User: The target is a tail fiber protein from Caudoviricetes.

Target sequence: MPSSTASKKQHEDLMNWYLKGVDFTPSANLWVALYVTAPATDGTGGVEVNSSLGYSRIAIPRAQGAGASQGWQGPTGVNYEYSNFLEIVFGAPTGNWGTIVGAALMDAQTGGNLRYWAALTTPKTVNNGDGAPRILAGQLKIQRATC

Starting nanobody, numbered sequentially along the chain: QVQLQESGGGLVQAGGSLRLSCAASGNITFFYAMGWYRQAPGKERELVASILFDGVTNYADSVKGRFTISRDNAKNTVYLQMNSLKPEDTAVYYCAASSRASPPSRRYPEDFYDYWGQGTQVTVSS

A model of the two together, with the target as the first chain:
């Protein structure tokens, strides 16, 4: 089963938009962030890879110009699964990043709100001198909660 | 397959202007980054300008203020407006594109670009 979780902030913004008519405008980009300690659903308590180690978040386009979706494939199935359309290639490590346990979709390049969390099935250790970490097309999966 | 096709090159007098275009065709409908490189005889290929999907641009110092890169995402086309041309701008100009999402950078290395055009000659006479 894919394991992705909408954050408390994401739930609140969507529900307030629909039920209370409070405007909610998605950020221009989504940003993929890597974590060595998983955050709680409110976006707190996690440890993101340190930016001094050759790491930075990756911008993912939301929509395309012509043709098919270029940010996200899908949705598919009853759980409305989306996945990344583009391969995501991080920077080459210049220090030890630690063991990556998952990825988050953030609404800003730095700081911002965590919108979705996706745990890796198998955590990956990234050391100084390793090749640039990659998320292949289709491997970052976001879906609604299973019923 | 993806093909990049440059157009708009040619011979121009110093001080003149040219507009290069590069259109993408094939089964990829979106590029994360597009750009222009150039290579003069006996020199290494160098970045001229690049532009990301969100409009962030980068220019070589030698062309800042004279050249303007732009893109039309709906057409998968990148443009290079070259003004105040000098004889030292004489080179073969190559269109380049990447479909990989990568960390923010104003300058990507050449191997970041997966697709290259065949090149178009720009010759600036004195």
């Amino acid at each position: 089963m894919p394991s992705s979780t909408a954050s408390k902030k994401q739930h609140e913004d969507l529900m307030n938009w629909y039920l209370k008519g409070v405007d909610f405008t998605p950020s221009a980009n989504l940003w993929v962030a890597l974590y060595v300690t998983a955050p709680a659903t409110d976006g707190t308590g996690g440890v993101e890879v340190n930016s001094s180690l050759g790491y930075s978040r990756i911008a993912i386009p939301r929509a395309q110009g012509a043709g098919a979706s270029q940010g996200w494939q899908g949705p598919t199935g009853v759980n409305y699964e989306y996945s990344n359309f583009l391969e995501i290639v991080f920077g080459a490590p210049t220090g030890n990043w630690g063991t990556i346990v998952g990825a988050a979709l953030m609404d800003a390049q730095t700081g911002g709100n965590l919108r979705y969390w996706a745990a890796l099935t198998t955590p990956k250790t990234v050391n100084n001198g390793d090749g640039a970490p990659r998320i292949l097309a289709g491997q970052l999966k976001i879906q609604r909660a299973t019923c | 397959q993806v093909q990049l096709q440059e157009s708009g090159g040619g011979l121009v007098q110093a001080g003149g202007s040219l507009r290069l275009s590069c259109a993408a065709s094939g089964n990829i409908t979106f590029f994360y980054a597009m750009g222009w490189y150039r290579q003069a005889p006996g020199k290494e290929r160098e970045l001229v300008a690049s532009i990301l999907f969100d409009g962030v641009t980068n220019y070589a110092d030698s062309v800042k203020g004279r050249f303007t890169i732009s893109r039309d995402n709906a057409k998968n086309t990148v443009y290079l407006q070259m003004n105040s041309l000098k004889p030292e701008d004489t080179a073969v100009y190559y269109c380049a594109a990447s479909s990989r999402a990568s960390p923010p950078s104003r300058r990507y290395p050449e191997d970041f670009y997966d697709y290259w055009g065949q090149g178009t000659q720009v010759t600036v006479s004195s």

Expert: All structures and effects discussed here come from computation, not from experiment.

User: What happens on changing the binder's tyrosine 32 to histidine and serine 99 to phenylalanine?

Expert: The pair is computed to be strongly unfavorable. Tyr32, in CDR1, hydrogen-bonds to the backbone of target Ala59 and rests against Pro61 and Leu86, while Ser99, in CDR3, only grazes Leu86 and Glu87. The new design has no reliable placement, and either change could be responsible.

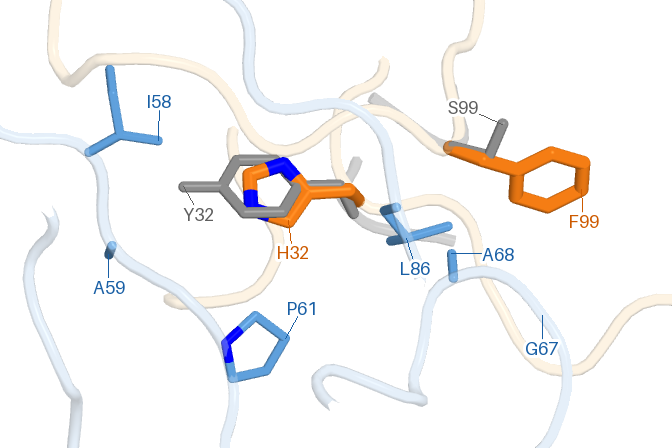
Tyrosine 32 to histidine and serine 99 to phenylalanine near target Ala59, Pro61 and Leu86, with old side chains gray, new ones orange and target residues blue. Here and below, any dashes link polar atoms that lie close in one sampled model; the discussion ignores those that don't recur across predictions.

User: What about serine 99 to arginine with serine 102 to threonine?

Expert: This is computed to be strongly favorable and becomes the working design. Arg99 only brushes target Leu86, but Thr102 hydrogen-bonds to the backbone of Val89, which Ser102 hardly reached. Salt bridges appear from binder Arg100 to target Glu87 and from binder Asp111 to target Arg134. Binder Tyr32 also settles against Ala59, while Pro104 leaves target Trp31. CDR3 may be better seated, though neither change can be credited alone.

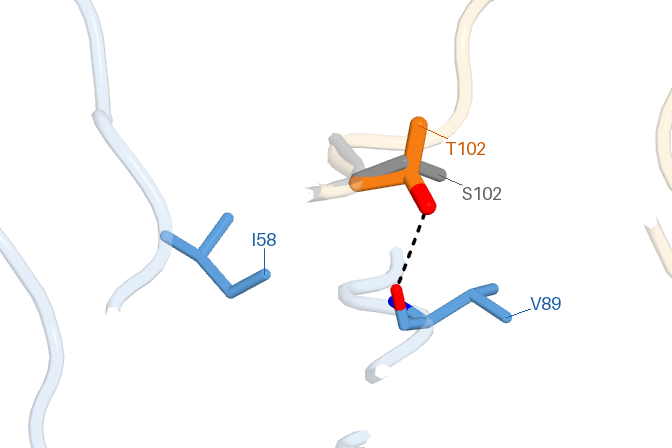
Serine 102 to threonine, beside target Ile58 and Val89.

User: And alanine 101 to lysine?

Expert: It is computed to be highly unfavorable. Ala101, in CDR3, forms backbone hydrogen bonds with target Glu87 and Val89, its methyl tucked against Leu86 and Ile88. With lysine, no dependable pose emerges. A long, charged side chain probably suits this close, nonpolar spot poorly.

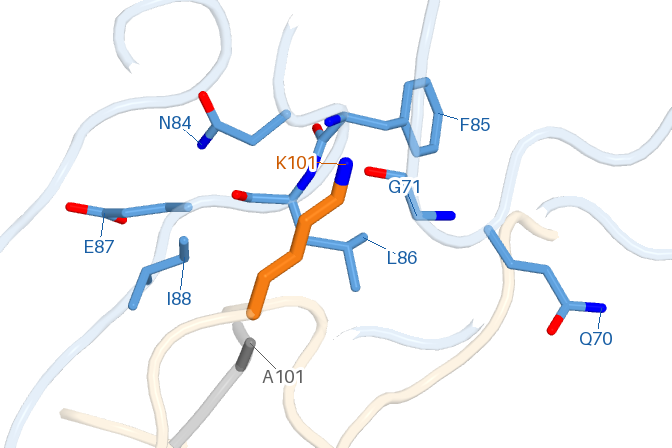
Alanine 101 to lysine, laid onto the earlier pose, near target Leu86, Glu87 and Ile88.

User: How does threonine 102 to leucine fare?

Expert: That change is computed to be unfavorable. Leucine lies against target Val89 but has no hydroxyl, and the hydrogen bond to that residue's backbone disappears. Binder Phe112 also reaches Val89, while Asp111 loses its salt bridge to Arg134. The added nonpolar contact apparently cannot repay the polar losses.

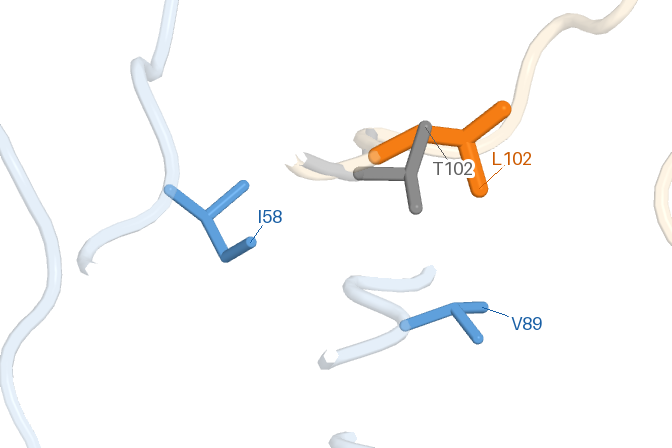
Threonine 102 to leucine, beside target Ile58 and Val89.

User: Suppose we change proline 103 to serine and proline 104 to serine.

Expert: Together they are computed to be unfavorable. Pro103 sits against target Ile58 and Phe90, whereas Ser103 only skims Ser56, Ile58 and Val89. Position 104 makes no lasting contact either way. Again binder Phe112 meets Val89 and the Asp111 salt bridge goes. Proline restricts the backbone, so removing both may loosen CDR3.

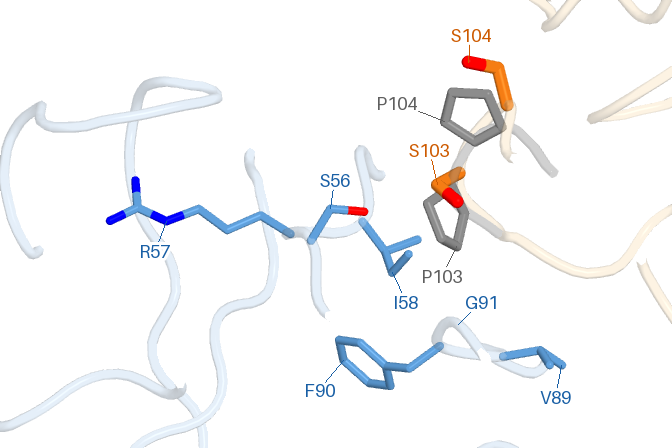
Proline 103 to serine and proline 104 to serine, near target Ser56, Ile58, Val89 and Phe90.

User: What does alanine 101 to serine do?

Expert: The effect is computed to be strongly unfavorable. No trustworthy pose remains to show alanine's backbone pairing with target Glu87 and Val89. Serine is scarcely larger, so size seems an incomplete explanation here: a polar group may be unwelcome beside Leu86 and Ile88.

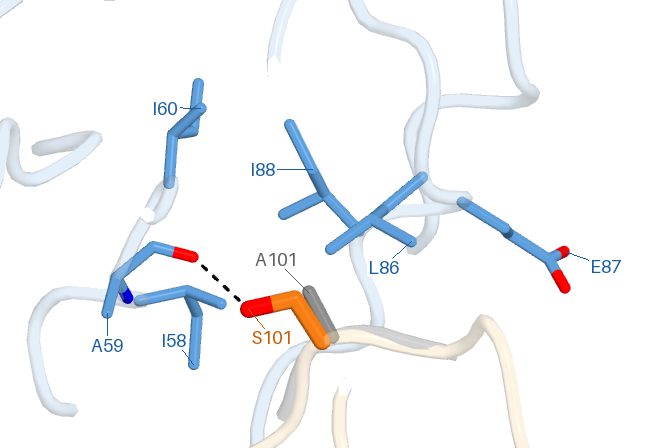
Alanine 101 to serine, near target Leu86, Glu87 and Ile88.

User: And proline 103 to serine by itself?

Expert: Alone, it is computed to be favorable, and it joins Arg99 and Thr102 in the working design. Ser103 trades proline's contacts with target Ile58 and Phe90 for a hydrogen bond to Ser56, a natural partner for a small hydroxyl side chain. The comparison implicates the loss of binder Pro104 in the double-serine result. That proline may shape the loop so that this bond can form.

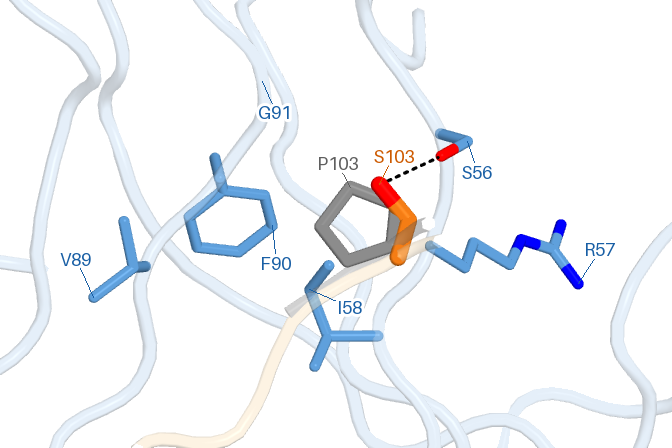
Proline 103 to serine, near target Ser56, Ile58 and Phe90.

User: What comes of phenylalanine 53 to valine?

Expert: This one is computed to be strongly unfavorable. Phe53, in CDR2, covers target Asn29, Ala59 and Pro61. Valine keeps no consistent contact, presumably because it is too short. Binder Ala101 picks up contact with Leu86, which evidently does not compensate.

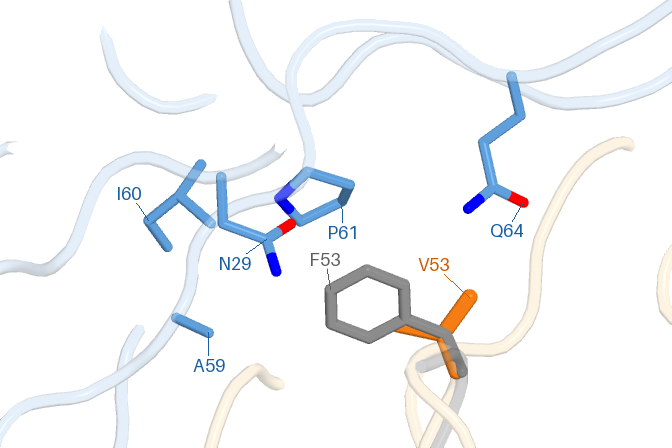
Phenylalanine 53 to valine, near target Asn29, Ala59 and Pro61.

User: How about phenylalanine 30 to tyrosine with phenylalanine 53 to tyrosine?

Expert: The combination is computed to be highly unfavorable. Phe30, in CDR1, lies against target Pro61, Gln70 and Leu86, sharing Pro61 with Phe53. With both tyrosines, the binder cannot be placed reliably. An added hydroxyl may be crowded or lack a partner, but which position suffers is unresolved.

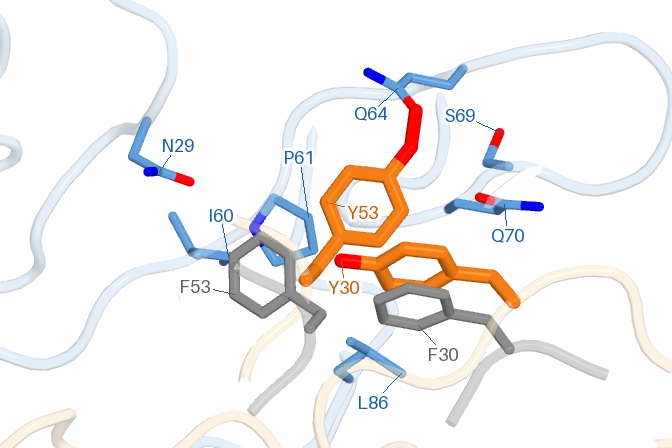
Phenylalanine 30 to tyrosine and phenylalanine 53 to tyrosine, near target Asn29, Pro61, Gln70 and Leu86.

User: What is the result of proline 109 to leucine?

Expert: It is computed to be strongly unfavorable. Pro109, in CDR3, rests on target Val89, and leucine does not hold that contact. Binder Arg106 now meets Gly91 and Ala132, but the Arg100 salt bridge, the Ser103 hydrogen bond and Tyr32's packing against Ala59 are lost. Such scattered effects suggest that proline organizes the loop.

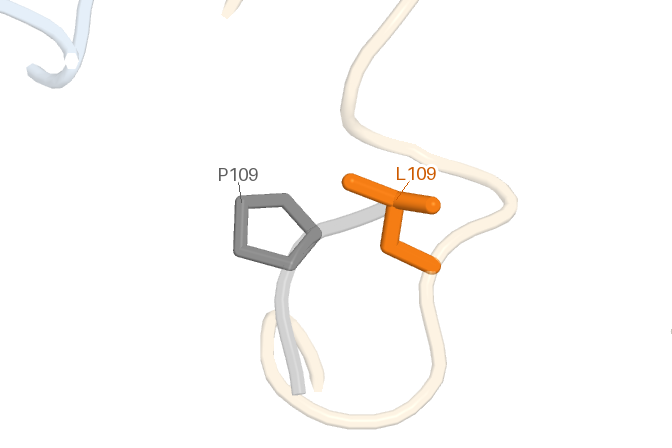
Proline 109 to leucine, with the old binder laid onto the new pose and no target residue close enough to draw.

User: And phenylalanine 30 to glutamine with serine 103 to methionine?

Expert: These changes are computed to be very unfavorable. Gln30 only brushes target Gly67 and Ala68, abandoning the ring's contacts with Pro61, Gln70 and Leu86. Met103 skims the surface around Ser56 without the hydrogen bond. Binder Ala101 gains Leu86, but Pro109 leaves Val89 and the Asp111 salt bridge breaks. Both changes remove contacts, so both may contribute.

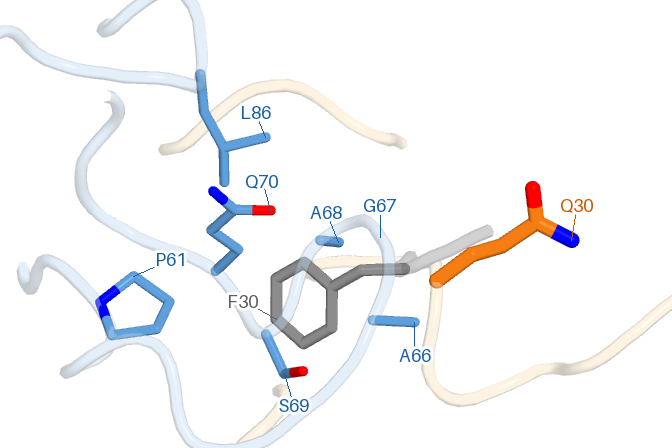
Phenylalanine 30 to glutamine, near target Pro61, Gly67, Ala68, Gln70 and Leu86.

User: What about tyrosine 32 to glutamate with arginine 100 to glutamine?

Expert: That design is computed to be strongly unfavorable, and its pose is uncertain. Glutamate replaces the ring lying against target Ala59 and Pro61 with a charge. Arg100 contacts Val89 and forms a salt bridge with Glu87, which neutral glutamine cannot do. Any relief of repulsion from nearby target Arg134 appears insufficient.

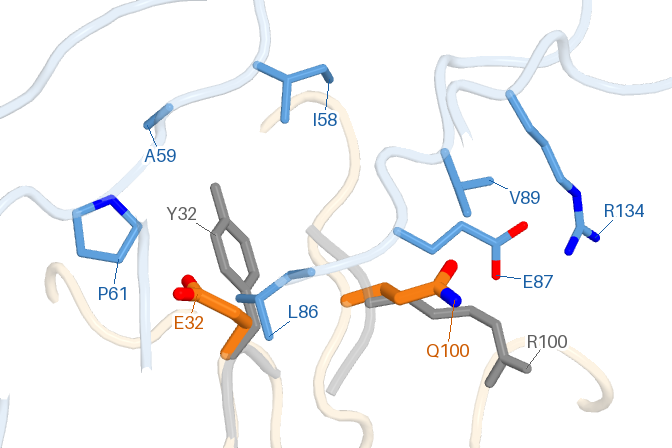
Tyrosine 32 to glutamate and arginine 100 to glutamine, laid onto the earlier pose, near target Ala59, Pro61, Glu87 and Arg134.

User: And tyrosine 32 to valine with arginine 100 to histidine?

Expert: This too is computed to be strongly unfavorable, with no credible pose. Valine lacks tyrosine's reach and its hydroxyl for bonding to target Ala59. Histidine, shorter than arginine and mostly neutral, is probably a poor partner for Glu87. The two effects cannot be separated.

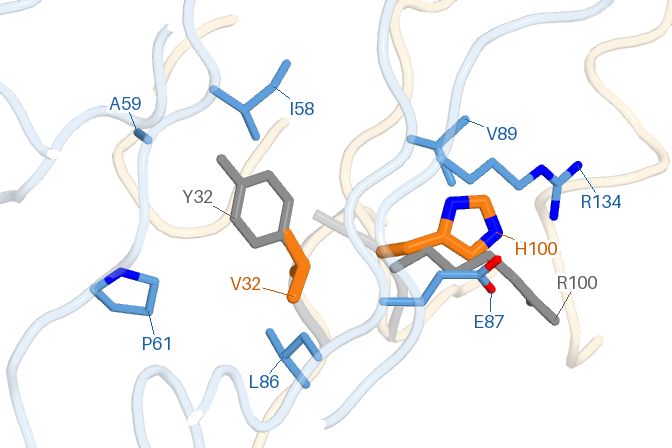
Tyrosine 32 to valine and arginine 100 to histidine, laid onto the earlier pose, near target Ala59, Pro61, Glu87 and Arg134.

User: How do alanine 101 to glycine and serine 103 to leucine fare together?

Expert: They are computed to be highly unfavorable. Glycine removes the methyl facing target Ile88 and adds flexibility where the backbones pair, while leucine removes the hydroxyl that bonds to Ser56. Either could explain why the binder finds no convincing placement.

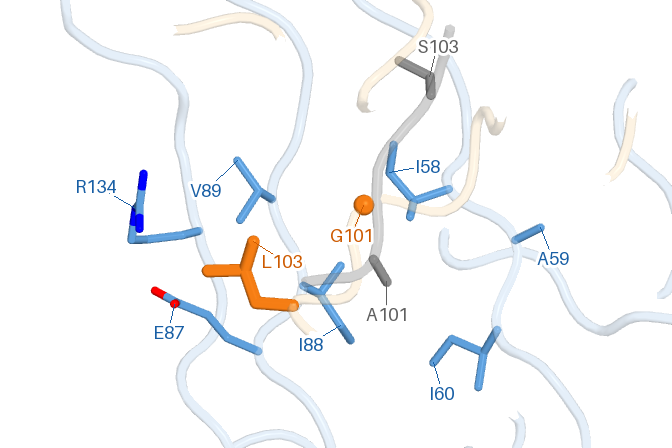
Alanine 101 to glycine and serine 103 to leucine, near target Ile58, Glu87, Ile88 and Val89.

User: What of arginine 99 to threonine with serine 103 to leucine?

Expert: The outcome is computed to be strongly unfavorable. Thr99, like arginine, only grazes target Leu86. Leu103 lies against Ser56 and Ile58 in place of the hydrogen bond. Binder Ala101 gains Leu86, and Pro109 loses Val89. The lost bond may matter, but Arg99 could have a role that its contacts do not reveal.

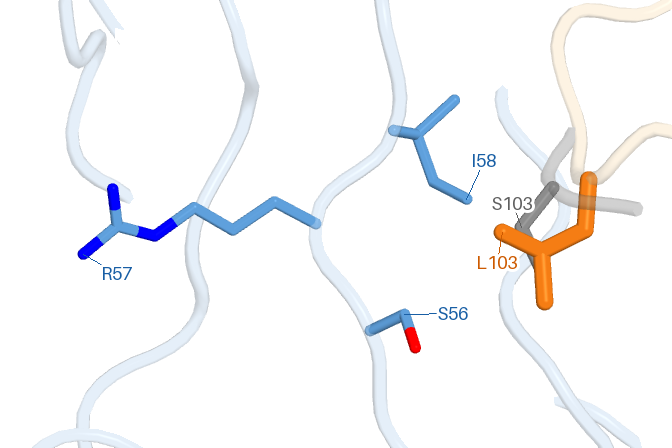
Serine 103 to leucine, beside target Ser56, Arg57 and Ile58.

User: What happens with phenylalanine 53 to methionine and alanine 101 to valine?

Expert: The pair is computed to be very unfavorable. Met53 keeps only target Pro61. Val101 retains the backbone pairing and touches Ile58 and Leu86 as well as Ile88, but the binder shifts. Its Phe30 and Arg99 reach Phe85, and Arg99 pairs backbones with Glu87, while Phe30 leaves Pro61 and Tyr32 loses Ala59 entirely. Valine's bulk or the missing ring could drive the shift.

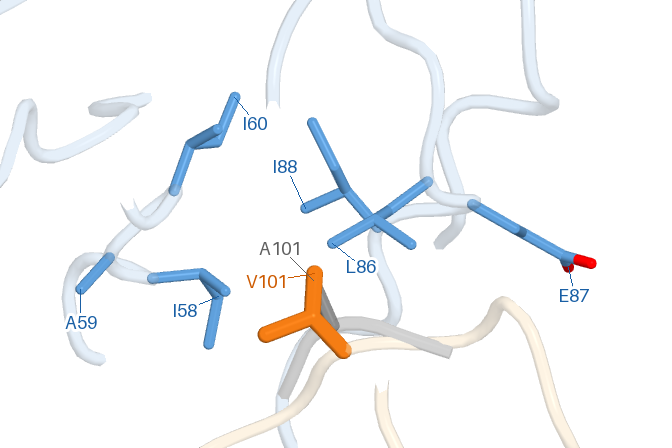
Alanine 101 to valine, near target Ile58, Leu86, Glu87 and Ile88.

User: And proline 109 to aspartate?

Expert: It is computed to be strongly unfavorable. Aspartate loses proline's contact with target Val89, and binder Arg106 moves against Val89 and Gly91. Both salt bridges and the Ser103 hydrogen bond vanish. Since nonpolar leucine and charged aspartate both disturb the loop's contacts, proline's constrained shape is probably what counts.

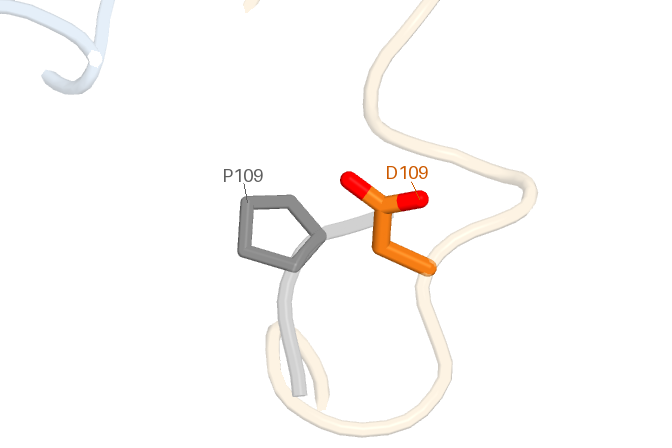
Proline 109 to aspartate, with the old binder laid onto the new pose and no target residue close enough to draw.

User: Which design comes out best overall?

Expert: The one carrying serine 99 to arginine, serine 102 to threonine and proline 103 to serine. It is computed to be strongly favorable relative to the start, though its predicted interface is only moderately confident.

Final sequence: QVQLQESGGGLVQAGGSLRLSCAASGNITFFYAMGWYRQAPGKERELVASILFDGVTNYADSVKGRFTISRDNAKNTVYLQMNSLKPEDTAVYYCAASRRATSPSRRYPEDFYDYWGQGTQVTVSS

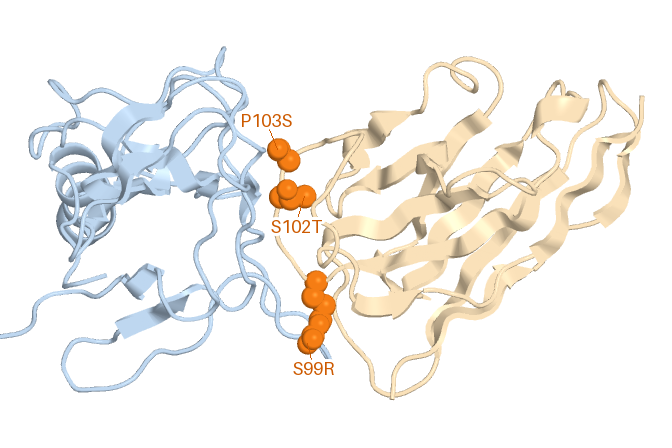
The final complex, with the target pale blue, the binder pale orange and side chains that differ from the start as orange spheres.

User: What does this target want from a binder?

Expert: The predictions favor aromatic rings around target Pro61: binder Phe30, Phe53 and Tyr32, the last also hydrogen-bonding to Ala59. Of these, only Phe53 is changed in isolation.

In CDR3, they favor small, nonpolar Ala101 pairing backbones with target Glu87 and Val89, followed by small hydroxyl side chains: Thr102 for the Val89 backbone and Ser103 for Ser56. Binder Arg100 and Asp111 complement target Glu87 and Arg134, and Pro104 and Pro109 appear to hold the loop in shape. Arg99 belongs to the best design, but its own contribution is unresolved.

The predictions argue against polar or charged side chains at binder position 101, bulky nonpolar ones at 102 or 103, shrinking Phe53, and replacing Pro104 or Pro109.